# Side-chain replacements in a nanobody designed against FliT

FliT is a small, largely helical chaperone involved in assembling the bacterial flagellum, and the version here comes from Pseudomonadota. The binder is a nanobody, a single antibody domain of 120 residues.

Target sequence: MNQIFANLNKLENQMQAAFSNQSWDEVEGVDDSINQYCRELMSLVDRGQVDEADAKQAMDNVMALYRSLIELLKSRKDQAGSQLKRLQSEKEAIRQYSRSTFCK

Starting nanobody: EVQLVESGGGLVQAGGSLRLSCAASGFTFSNEAMYWYRQAPGKEREWVAAITSFGTTAYADSVKGRFTISRDNSKNTVYLQMNSLKPEDTAVYYCNVGLTDEDGNDYDYWGQGTQVTVSS

Here is the predicted structure of the unmutated complex.
């Protein structure tokens, strides 16, 4: 198993835990790490070193997690907060990575 | 054509339980995250729960610990088990999926909804 998928899954679990604890500094750090791993994953796809279907599904799962966290922040009426803007921006970045790689 | 058909709603006493189902067709169900939303009269539609294609779940604070989202990929169906129901859970419940077309455009698809009414 390619270690990048395992590391990404660990980061997703860390993000959920950080949200439960409202540890906003940790949320920002984990978000930065997820972005970095998504970029590395796309580089590996471009070099043919990971299965494209596996990479797309991993990216889709990150986007689904972020959609859920965005919805959670909205239900807490924290729509103008920096964390909402951060998650929305990162989800859009991941969507753009996915589009440029998997949609023609 | 994408179709989402909710069922399982009804009238139930406070403290009771219901199980909602959403039968999906027209897309590769096992690849997609699925969502439940609800809308009470005079209120905006609100998110309730999500389940990813890998089975990871998330819940709104108001339902966490009482509702459980699940999926059965062999039946193309997502479920919402609702326990310890409160009058505040009264709403039309909607199933939702977000899909991306060949050109990269994103679309949300919604079912017609199923009514849940919780009497005190």
């Amino acid at each position: 198993m390619n270690q990048i998928f395992a590391n990404l899954n660990k980061l997703e679990n860390q993000m959920q835990a950080a949200f439960s604890n409202q540890s906003w500094d940790e949320v920002e750090g984990v978000d930065d790490s997820i972005n970095q791993y998504c970029r590395e994953l796309m580089s590996l796809v471009d070099r043919g070193q990971v299965d494209e279907a596996d990479a797309k599904q991993a990216m889709d799962n990150v986007m689904a997690l972020y959609r859920s966290l965005i919805e959670l922040l909205k239900s807490r009426k924290d729509q103008a907060g920096s964390q909402l803007k951060r998650l929305q921006s990162e989800k859009e970045a991941i969507r753009q990575y996915s589009r440029s790689t998997f949609c023609k | 054509e994408v179709q989402l058909v909710e069922s399982g709603g009804g009238l139930v006493q406070a403290g009771g339980s219901l199980r909602l189902s959403c039968a999906a067709s027209g897309f590769t169900f096992s690849n997609e995250a699925m969502y439940w939303y609800r809308q009470a009269p005079g209120k905006e539609r609100e998110w309730v729960a999500a389940i990813t294609s890998f089975g990871t779940t998330a819940y709104a604070d108001s339902v966490k610990g009482r509702f459980t989202i699940s999926r059965d990929n062999s039946k193309n169906t997502v479920y919402l088990q609702m326990n310890s129901l409160k009058p505040e859970d009264t709403a039309v419940y909607y199933c939702n999926v977000g899909l991306t077309d060949e050109d990269g455009n994103d679309y949300d698809y919604w079912g017609q909804g199923t009514q849940v009414t919780v009497s005190s």

Residues are numbered sequentially along each chain, without an antibody numbering scheme. Every structure and change in binding described here comes from a computational model's assessment of the interface, and none is measured.

The site lies mainly along the FliT helix that carries Gln57, Asn61, Arg67, Ser68, Glu71, Leu72 and Arg76. The nanobody's second binding loop, CDR2, meets the Gln57 end, while its framework lies against the other end. CDR1 and CDR3 both reach the target's Arg67, and CDR3 also extends to the target's Arg95. Each candidate is compared with the baseline, the best design up to that point, which is initially the starting nanobody.

## S53L

Replacing Ser53 in CDR2 with leucine is expected to reduce affinity sharply. The serine forms hydrogen bonds with the target's Gln57 and Asn61, which a leucine side chain cannot do. The model finds no reliable placement for this candidate, so there are no new contacts to inspect. Plausibly, nothing in this background makes up for the missing bonds. Ser53 stays.

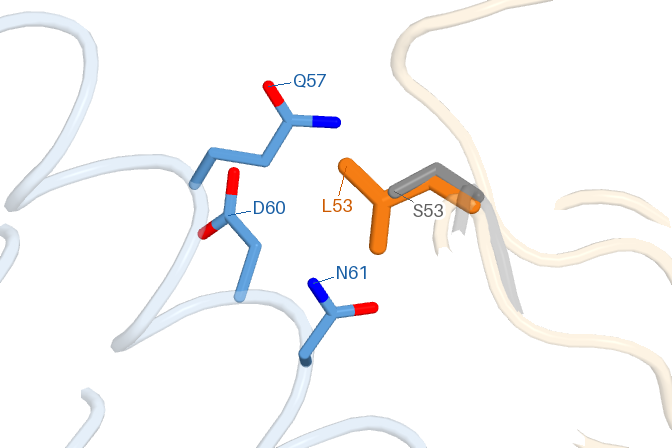
S53L laid onto the baseline pose near Gln57, Asp60 and Asn61, with the old side chain in gray, the new one in orange and target residues in blue. Here and below, any dashes link polar atoms that lie close in one sampled model; some don't hold up in repeat predictions, and the text doesn't count them.

## D106Q

Glutamine in place of CDR3's Asp106 gives a large predicted loss. Aspartate makes a salt bridge, a pairing of opposite charges, with the target's Arg95. Glutamine is polar but neutral, and with it the docking becomes uncertain. This suggests that the charge helps anchor the loop, and the baseline keeps it.

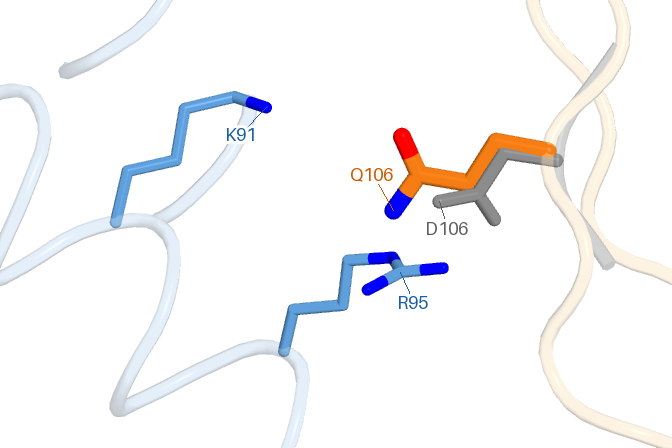
D106Q overlaid on the baseline pose, with the target's Lys91 and Arg95.

## F54L

With leucine for Phe54 in CDR2, predicted affinity is essentially unchanged. Phenylalanine rests against the target's Gln57 and Asn61, whereas the smaller leucine retains only Asn61.

The rest of the interface shifts too. The backbone of the nanobody's Asn31 gains a hydrogen bond to Gln57, but its Thr52 loses the bond to Asn61, and its Tyr37 no longer bonds to or packs against the target's Glu71. The nanobody's Lys64 also approaches the similarly charged Arg76 of FliT. These changes appear to roughly cancel, and the replacement is not adopted.

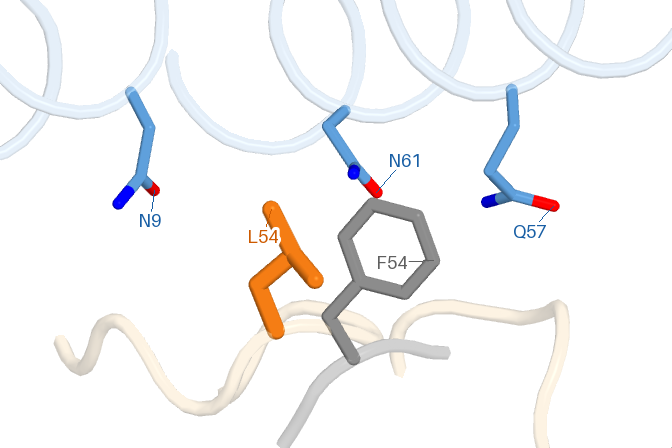
F54L beside the target's Asn9, Gln57 and Asn61.

## F54G + E102G

A candidate with glycine at both CDR2 position 54 and CDR3 position 102 is predicted to bind far more weakly. It gives up the ring that covers the target's Gln57 and Asn61, along with a glutamate that only grazes the target's Cys103. No dependable complex emerges. Lost packing is the likelier cause, although glycine can loosen either loop and this pair cannot separate the effects. Both are discarded.

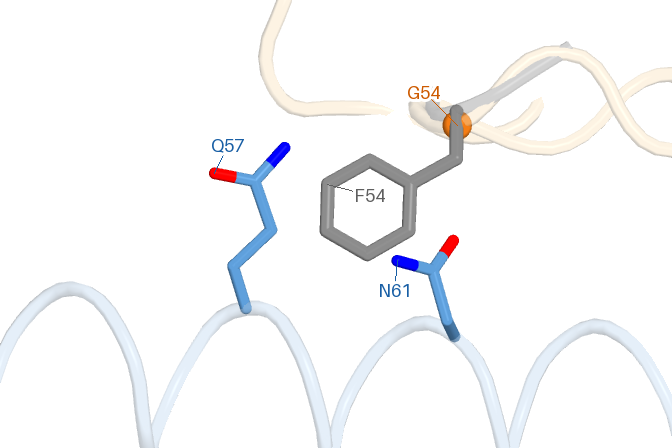
F54G superimposed on the baseline pose near the target's Gln57 and Asn61.

## N96D + G104M

Together, the CDR3 replacements N96D and G104M are predicted to destabilize the complex severely. Asn96 hydrogen-bonds to the target's Arg67, and Gly104 lightly brushes the target's Arg95, Arg99 and Cys103. Aspartate looks like a reasonable partner for arginine, yet the model cannot settle on a binding mode. Methionine may crowd its neighbors or alter a turn that needs glycine, but either replacement could be responsible. The baseline stands.

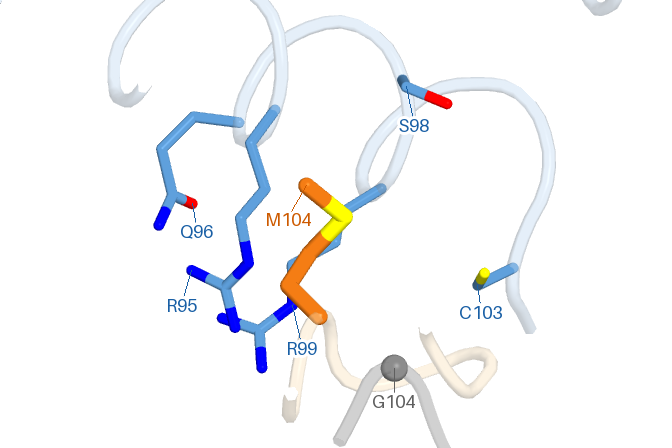
G104M on the baseline pose, among the target's Arg95, Gln96, Ser98, Arg99 and Cys103.

## F54L + A58H

Combining F54L with A58H, also in CDR2, brings a steep predicted loss. The nanobody's Ala58 makes only marginal contact with the target's Ser68, and the candidate's position on FliT is unresolved. Because F54L alone is about neutral, suspicion falls on the histidine, whose bulky, polar ring may fit poorly here, at least alongside Leu54. Neither replacement is kept.

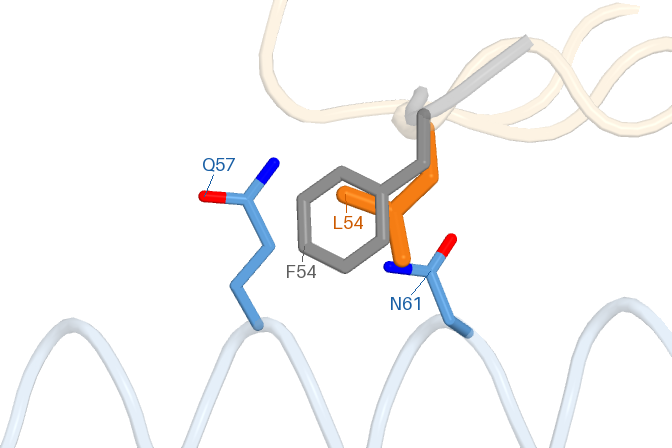
F54L placed on the baseline pose next to the target's Gln57 and Asn61.

## F54V

Valine at position 54 is expected to reduce affinity greatly. It is shorter than phenylalanine and branches at the beta carbon, right next to the backbone, so it may fail to cover the target's Gln57 and Asn61. There is no trustworthy pose in which to check this. Phe54 remains.

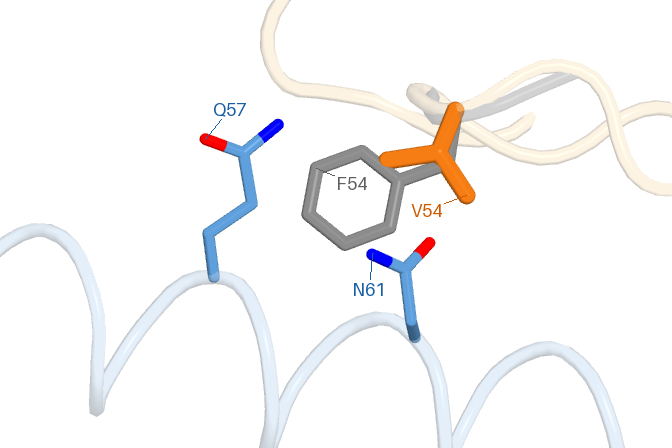
F54V overlaid on the baseline pose, with the target's Gln57 and Asn61.

## F54I

The isoleucine candidate, F54I, is predicted to bind much more weakly. Again the phenylalanine's packing against the target's Gln57 and Asn61 gives way to an uncertain arrangement. Isoleucine has the same atoms as the tolerated leucine but shares valine's beta branch, so shape seems to matter beyond hydrophobicity. The baseline is unchanged.

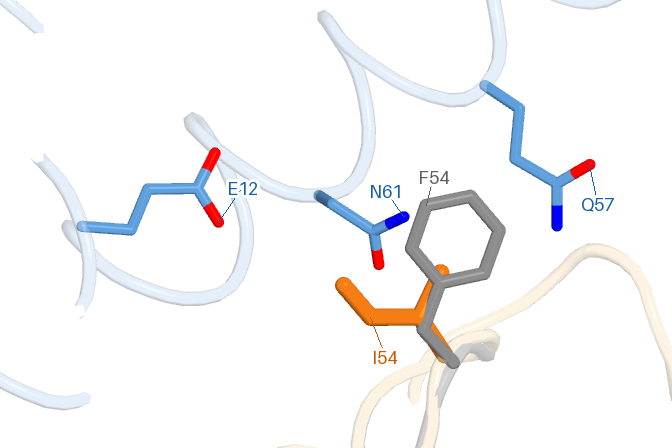
F54I laid onto the baseline pose near the target's Glu12, Gln57 and Asn61.

## D108S

Changing CDR3's Asp108 to serine produces a large predicted loss. The aspartate forms a salt bridge with the target's Arg67, which is also held by the nanobody's Tyr35, Tyr37 and Asn96. Serine is shorter and uncharged, and the model no longer docks the nanobody convincingly. Those neutral neighbors apparently cannot substitute for a negative charge, so Asp108 is retained.

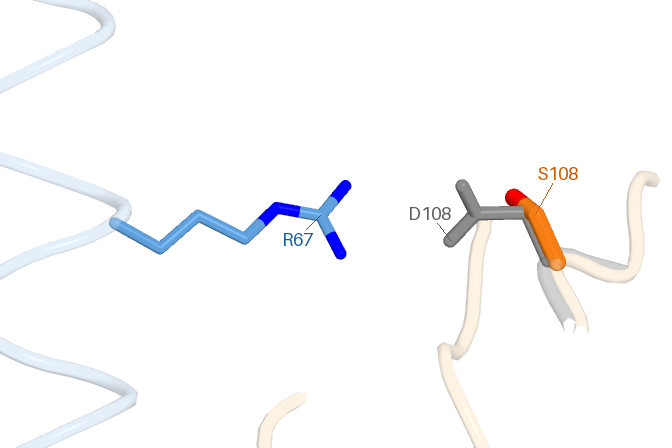
D108S superimposed on the baseline pose beside the target's Arg67.

## T52L + F54W

The CDR2 pair T52L and F54W is expected to weaken binding substantially. Leucine removes the hydroxyl with which Thr52 can hydrogen-bond to the target's Asn61, while tryptophan enlarges the ring lying against Gln57 and Asn61. With no clear pose, a missing bond and crowding are both possible explanations. The pair is dropped.

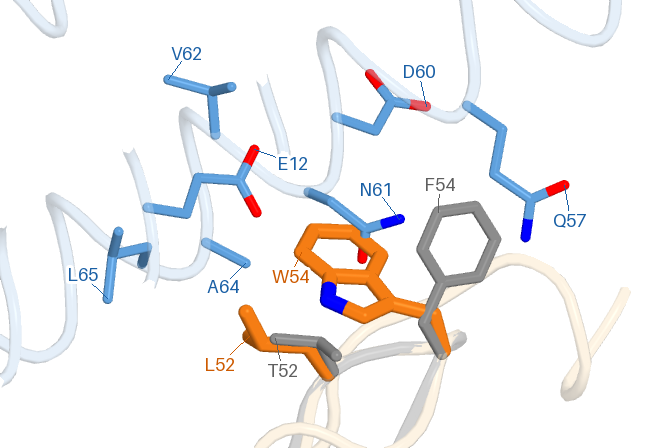
T52L and F54W on the baseline pose, with target residues including Gln57, Asp60, Asn61, Ala64 and Leu65.

## F54L + E102P

Pairing F54L with proline at CDR3 position 102 is predicted to destabilize the complex strongly. Glu102 scarcely meets the target's Cys103, so its contacts do not explain why the docking becomes unreliable. Since F54L alone is tolerated, proline's rigid backbone may be reshaping CDR3 in this combination. Neither is carried forward.

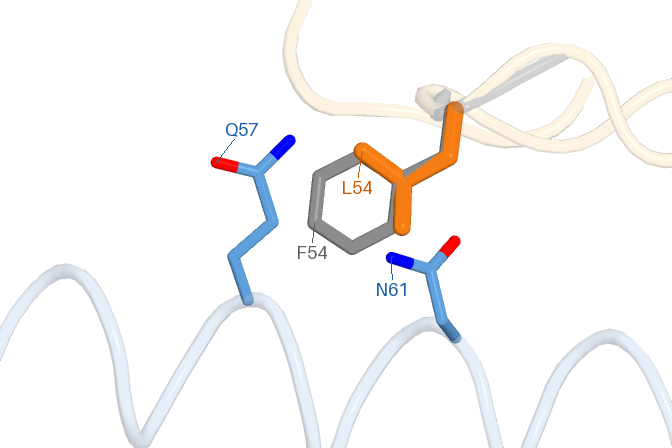
F54L overlaid on the baseline pose by the target's Gln57 and Asn61.

## S53L + G98E

S53L together with G98E in CDR3 is expected to enhance affinity greatly. Gly98 hardly reaches the target's Arg67, but glutamate forms a salt bridge with it. Leu53 exchanges the serine's hydrogen bonds for packing against the target's Gln57, Asp60 and Asn61. Nearby, the nanobody's Asn31 gains a hydrogen bond to Gln57, its Thr52 packs against the target's Ala64, and its Phe54 backbone bonds to Asn61.

S53L alone gives a large predicted loss, so G98E is what makes the difference between these two candidates. The added salt bridge may secure a pose in which leucine can pack usefully. G98E is not tested with Ser53, which leaves the leucine's own contribution unknown. Both replacements enter the new baseline.

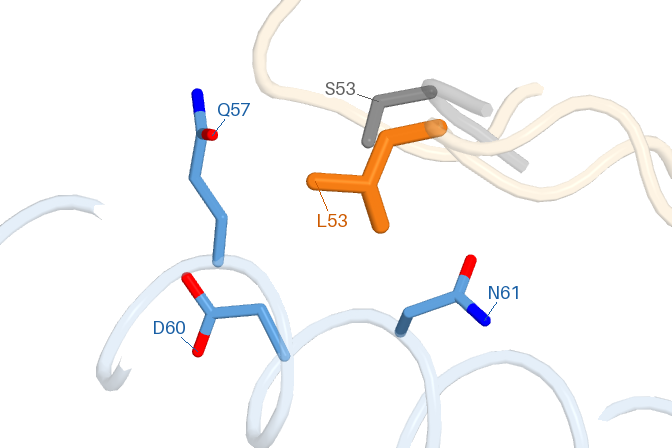
S53L against the target's Gln57, Asp60 and Asn61.

## F54G

On the new baseline, F54G alone is predicted to bind far more weakly. Phe54 now lies against the target's Gln57, Ala58 and Asn61, with a backbone hydrogen bond to Asn61. Glycine could in principle keep that bond, but it has no side chain to pack and makes the loop more flexible. The model loses a well-defined pose, which supports a role for the side chain itself. Phe54 stays.

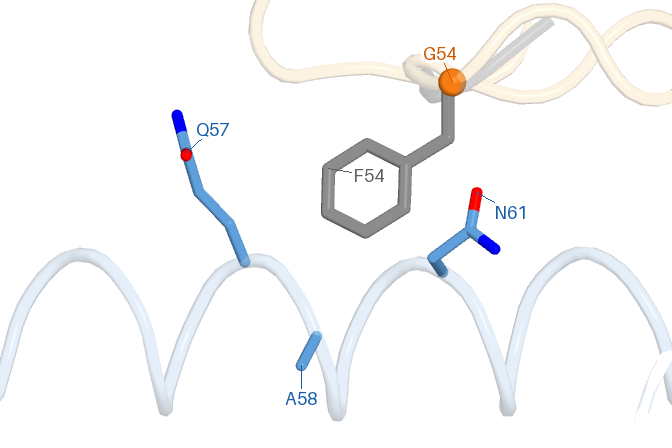
F54G laid onto the baseline pose near the target's Gln57, Ala58 and Asn61.

## Y35Q + T56V

Y35Q in CDR1 plus T56V in CDR2 results in a major predicted loss. Tyr35 packs against the target's Arg67, and Thr56 against Gln16 on another stretch of FliT helix. Glutamine lacks the flat ring that suits an arginine partner, while valine keeps threonine's shape but loses its hydroxyl. The candidate cannot be placed reliably, and the blame cannot be divided. Both are set aside.

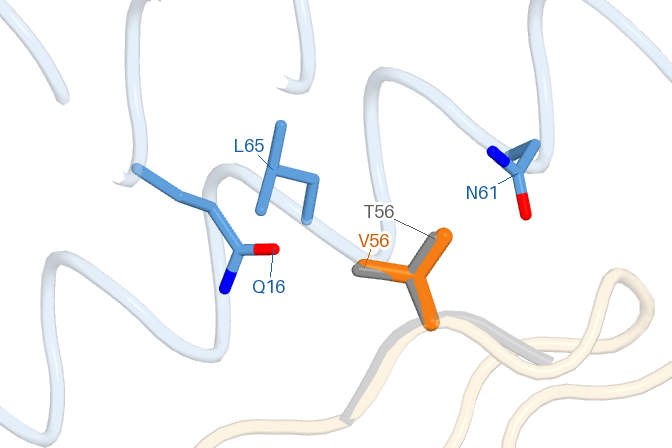
T56V superimposed on the baseline pose, with the target's Gln16, Asn61 and Leu65.

## F54S + D106S

Serines at positions 54 and 106 are expected to reduce affinity markedly. The first removes the ring against the target's Gln57, Ala58 and Asn61, and the second removes the charge paired with its Arg95. The binding mode is left in doubt. Earlier single replacements show that both positions are sensitive, so either could account for this result. The baseline holds.

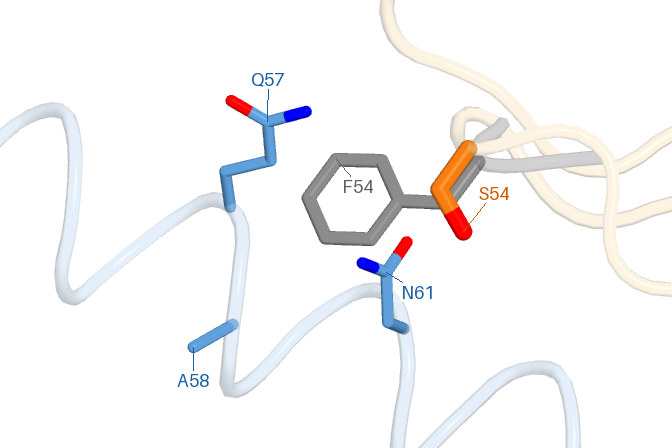
F54S near the target's Gln57, Ala58 and Asn61.

## A58V

With valine replacing the nanobody's Ala58, the candidate is predicted to bind more tightly. Alanine only skims the target's Gln16 and Ser68, whereas valine packs against Ser68, Leu69 and Leu72. Its extra methyl groups probably fill space over a hydrophobic patch. The earlier histidine candidate is consistent with a preference for something compact and nonpolar here. A58V joins S53L and G98E in the baseline.

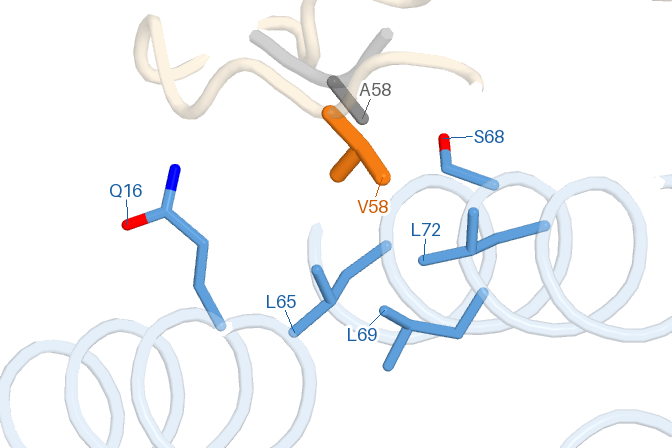
A58V among the target's Gln16, Leu65, Ser68, Leu69 and Leu72.

## Y35W

Tryptophan for CDR1's Tyr35 gives a large predicted loss. Tyrosine packs against the target's Arg67, and although tryptophan is also aromatic, it yields no credible pose. The larger ring may not fit among the side chains gathered around that arginine, or the tyrosine hydroxyl may matter in a way the contacts do not show. Tyr35 is kept.

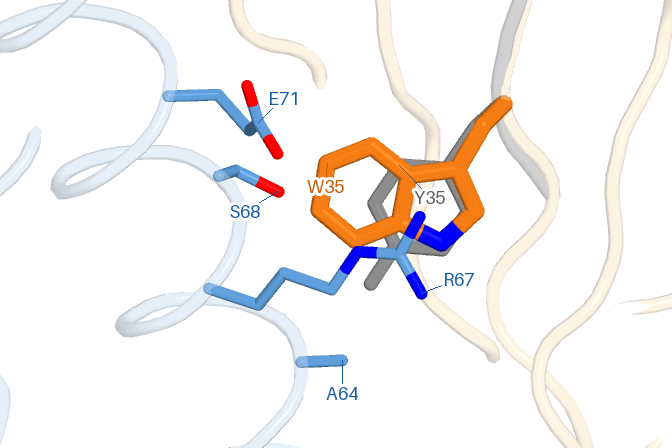
Y35W on the baseline pose beside the target's Ala64, Arg67, Ser68 and Glu71.

## The resulting design

The best design carries S53L + A58V + G98E. Its interface is modelled with confidence, and it is predicted to bind far more tightly than the starting nanobody.

Final sequence: EVQLVESGGGLVQAGGSLRLSCAASGFTFSNEAMYWYRQAPGKEREWVAAITLFGTTVYADSVKGRFTISRDNSKNTVYLQMNSLKPEDTAVYYCNVELTDEDGNDYDYWGQGTQVTVSS

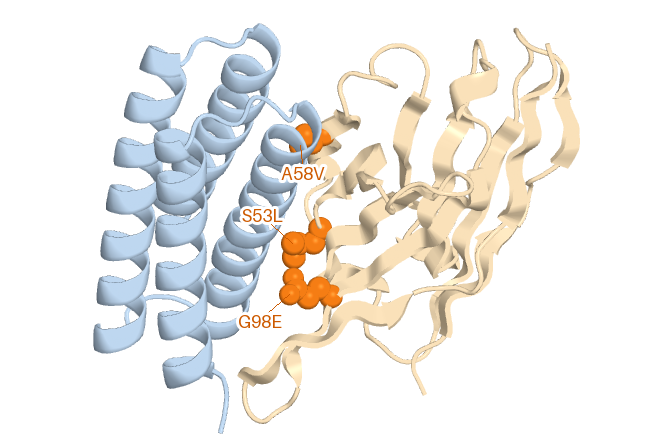
The final complex, with FliT in pale blue, the nanobody in pale orange and the side chains that differ from the start as orange spheres.

## What FliT wants from a binder

The predictions favor negative charge facing the target's arginines. FliT's Arg67 is the hub, taking salt bridges from the nanobody's Glu98 and Asp108, hydrogen bonds from Tyr37 and Asn96, and packing from Tyr35. The target's Arg95 pairs with the nanobody's Asp106, and its Arg76 with the nanobody's Asp61, though that last pairing is untested.

Around the target's Gln57 and Asn61, the predictions favor shaped hydrophobic packing supported by hydrogen bonds. Nanobody position 54 suits phenylalanine and, in the starting background, tolerates leucine, while Leu53 is supported only in company with Glu98. Over the target's Leu69 and Leu72, a compact nonpolar side chain such as valine suits nanobody position 58.

The replacements to avoid, by these predictions, are those that neutralize Asp106 or Asp108, put glycine or a beta-branched residue at position 54, or enlarge Tyr35 to tryptophan. Histidine at 58, glycine or proline at 102 and methionine at 104 also call for caution, although each appears only alongside another replacement.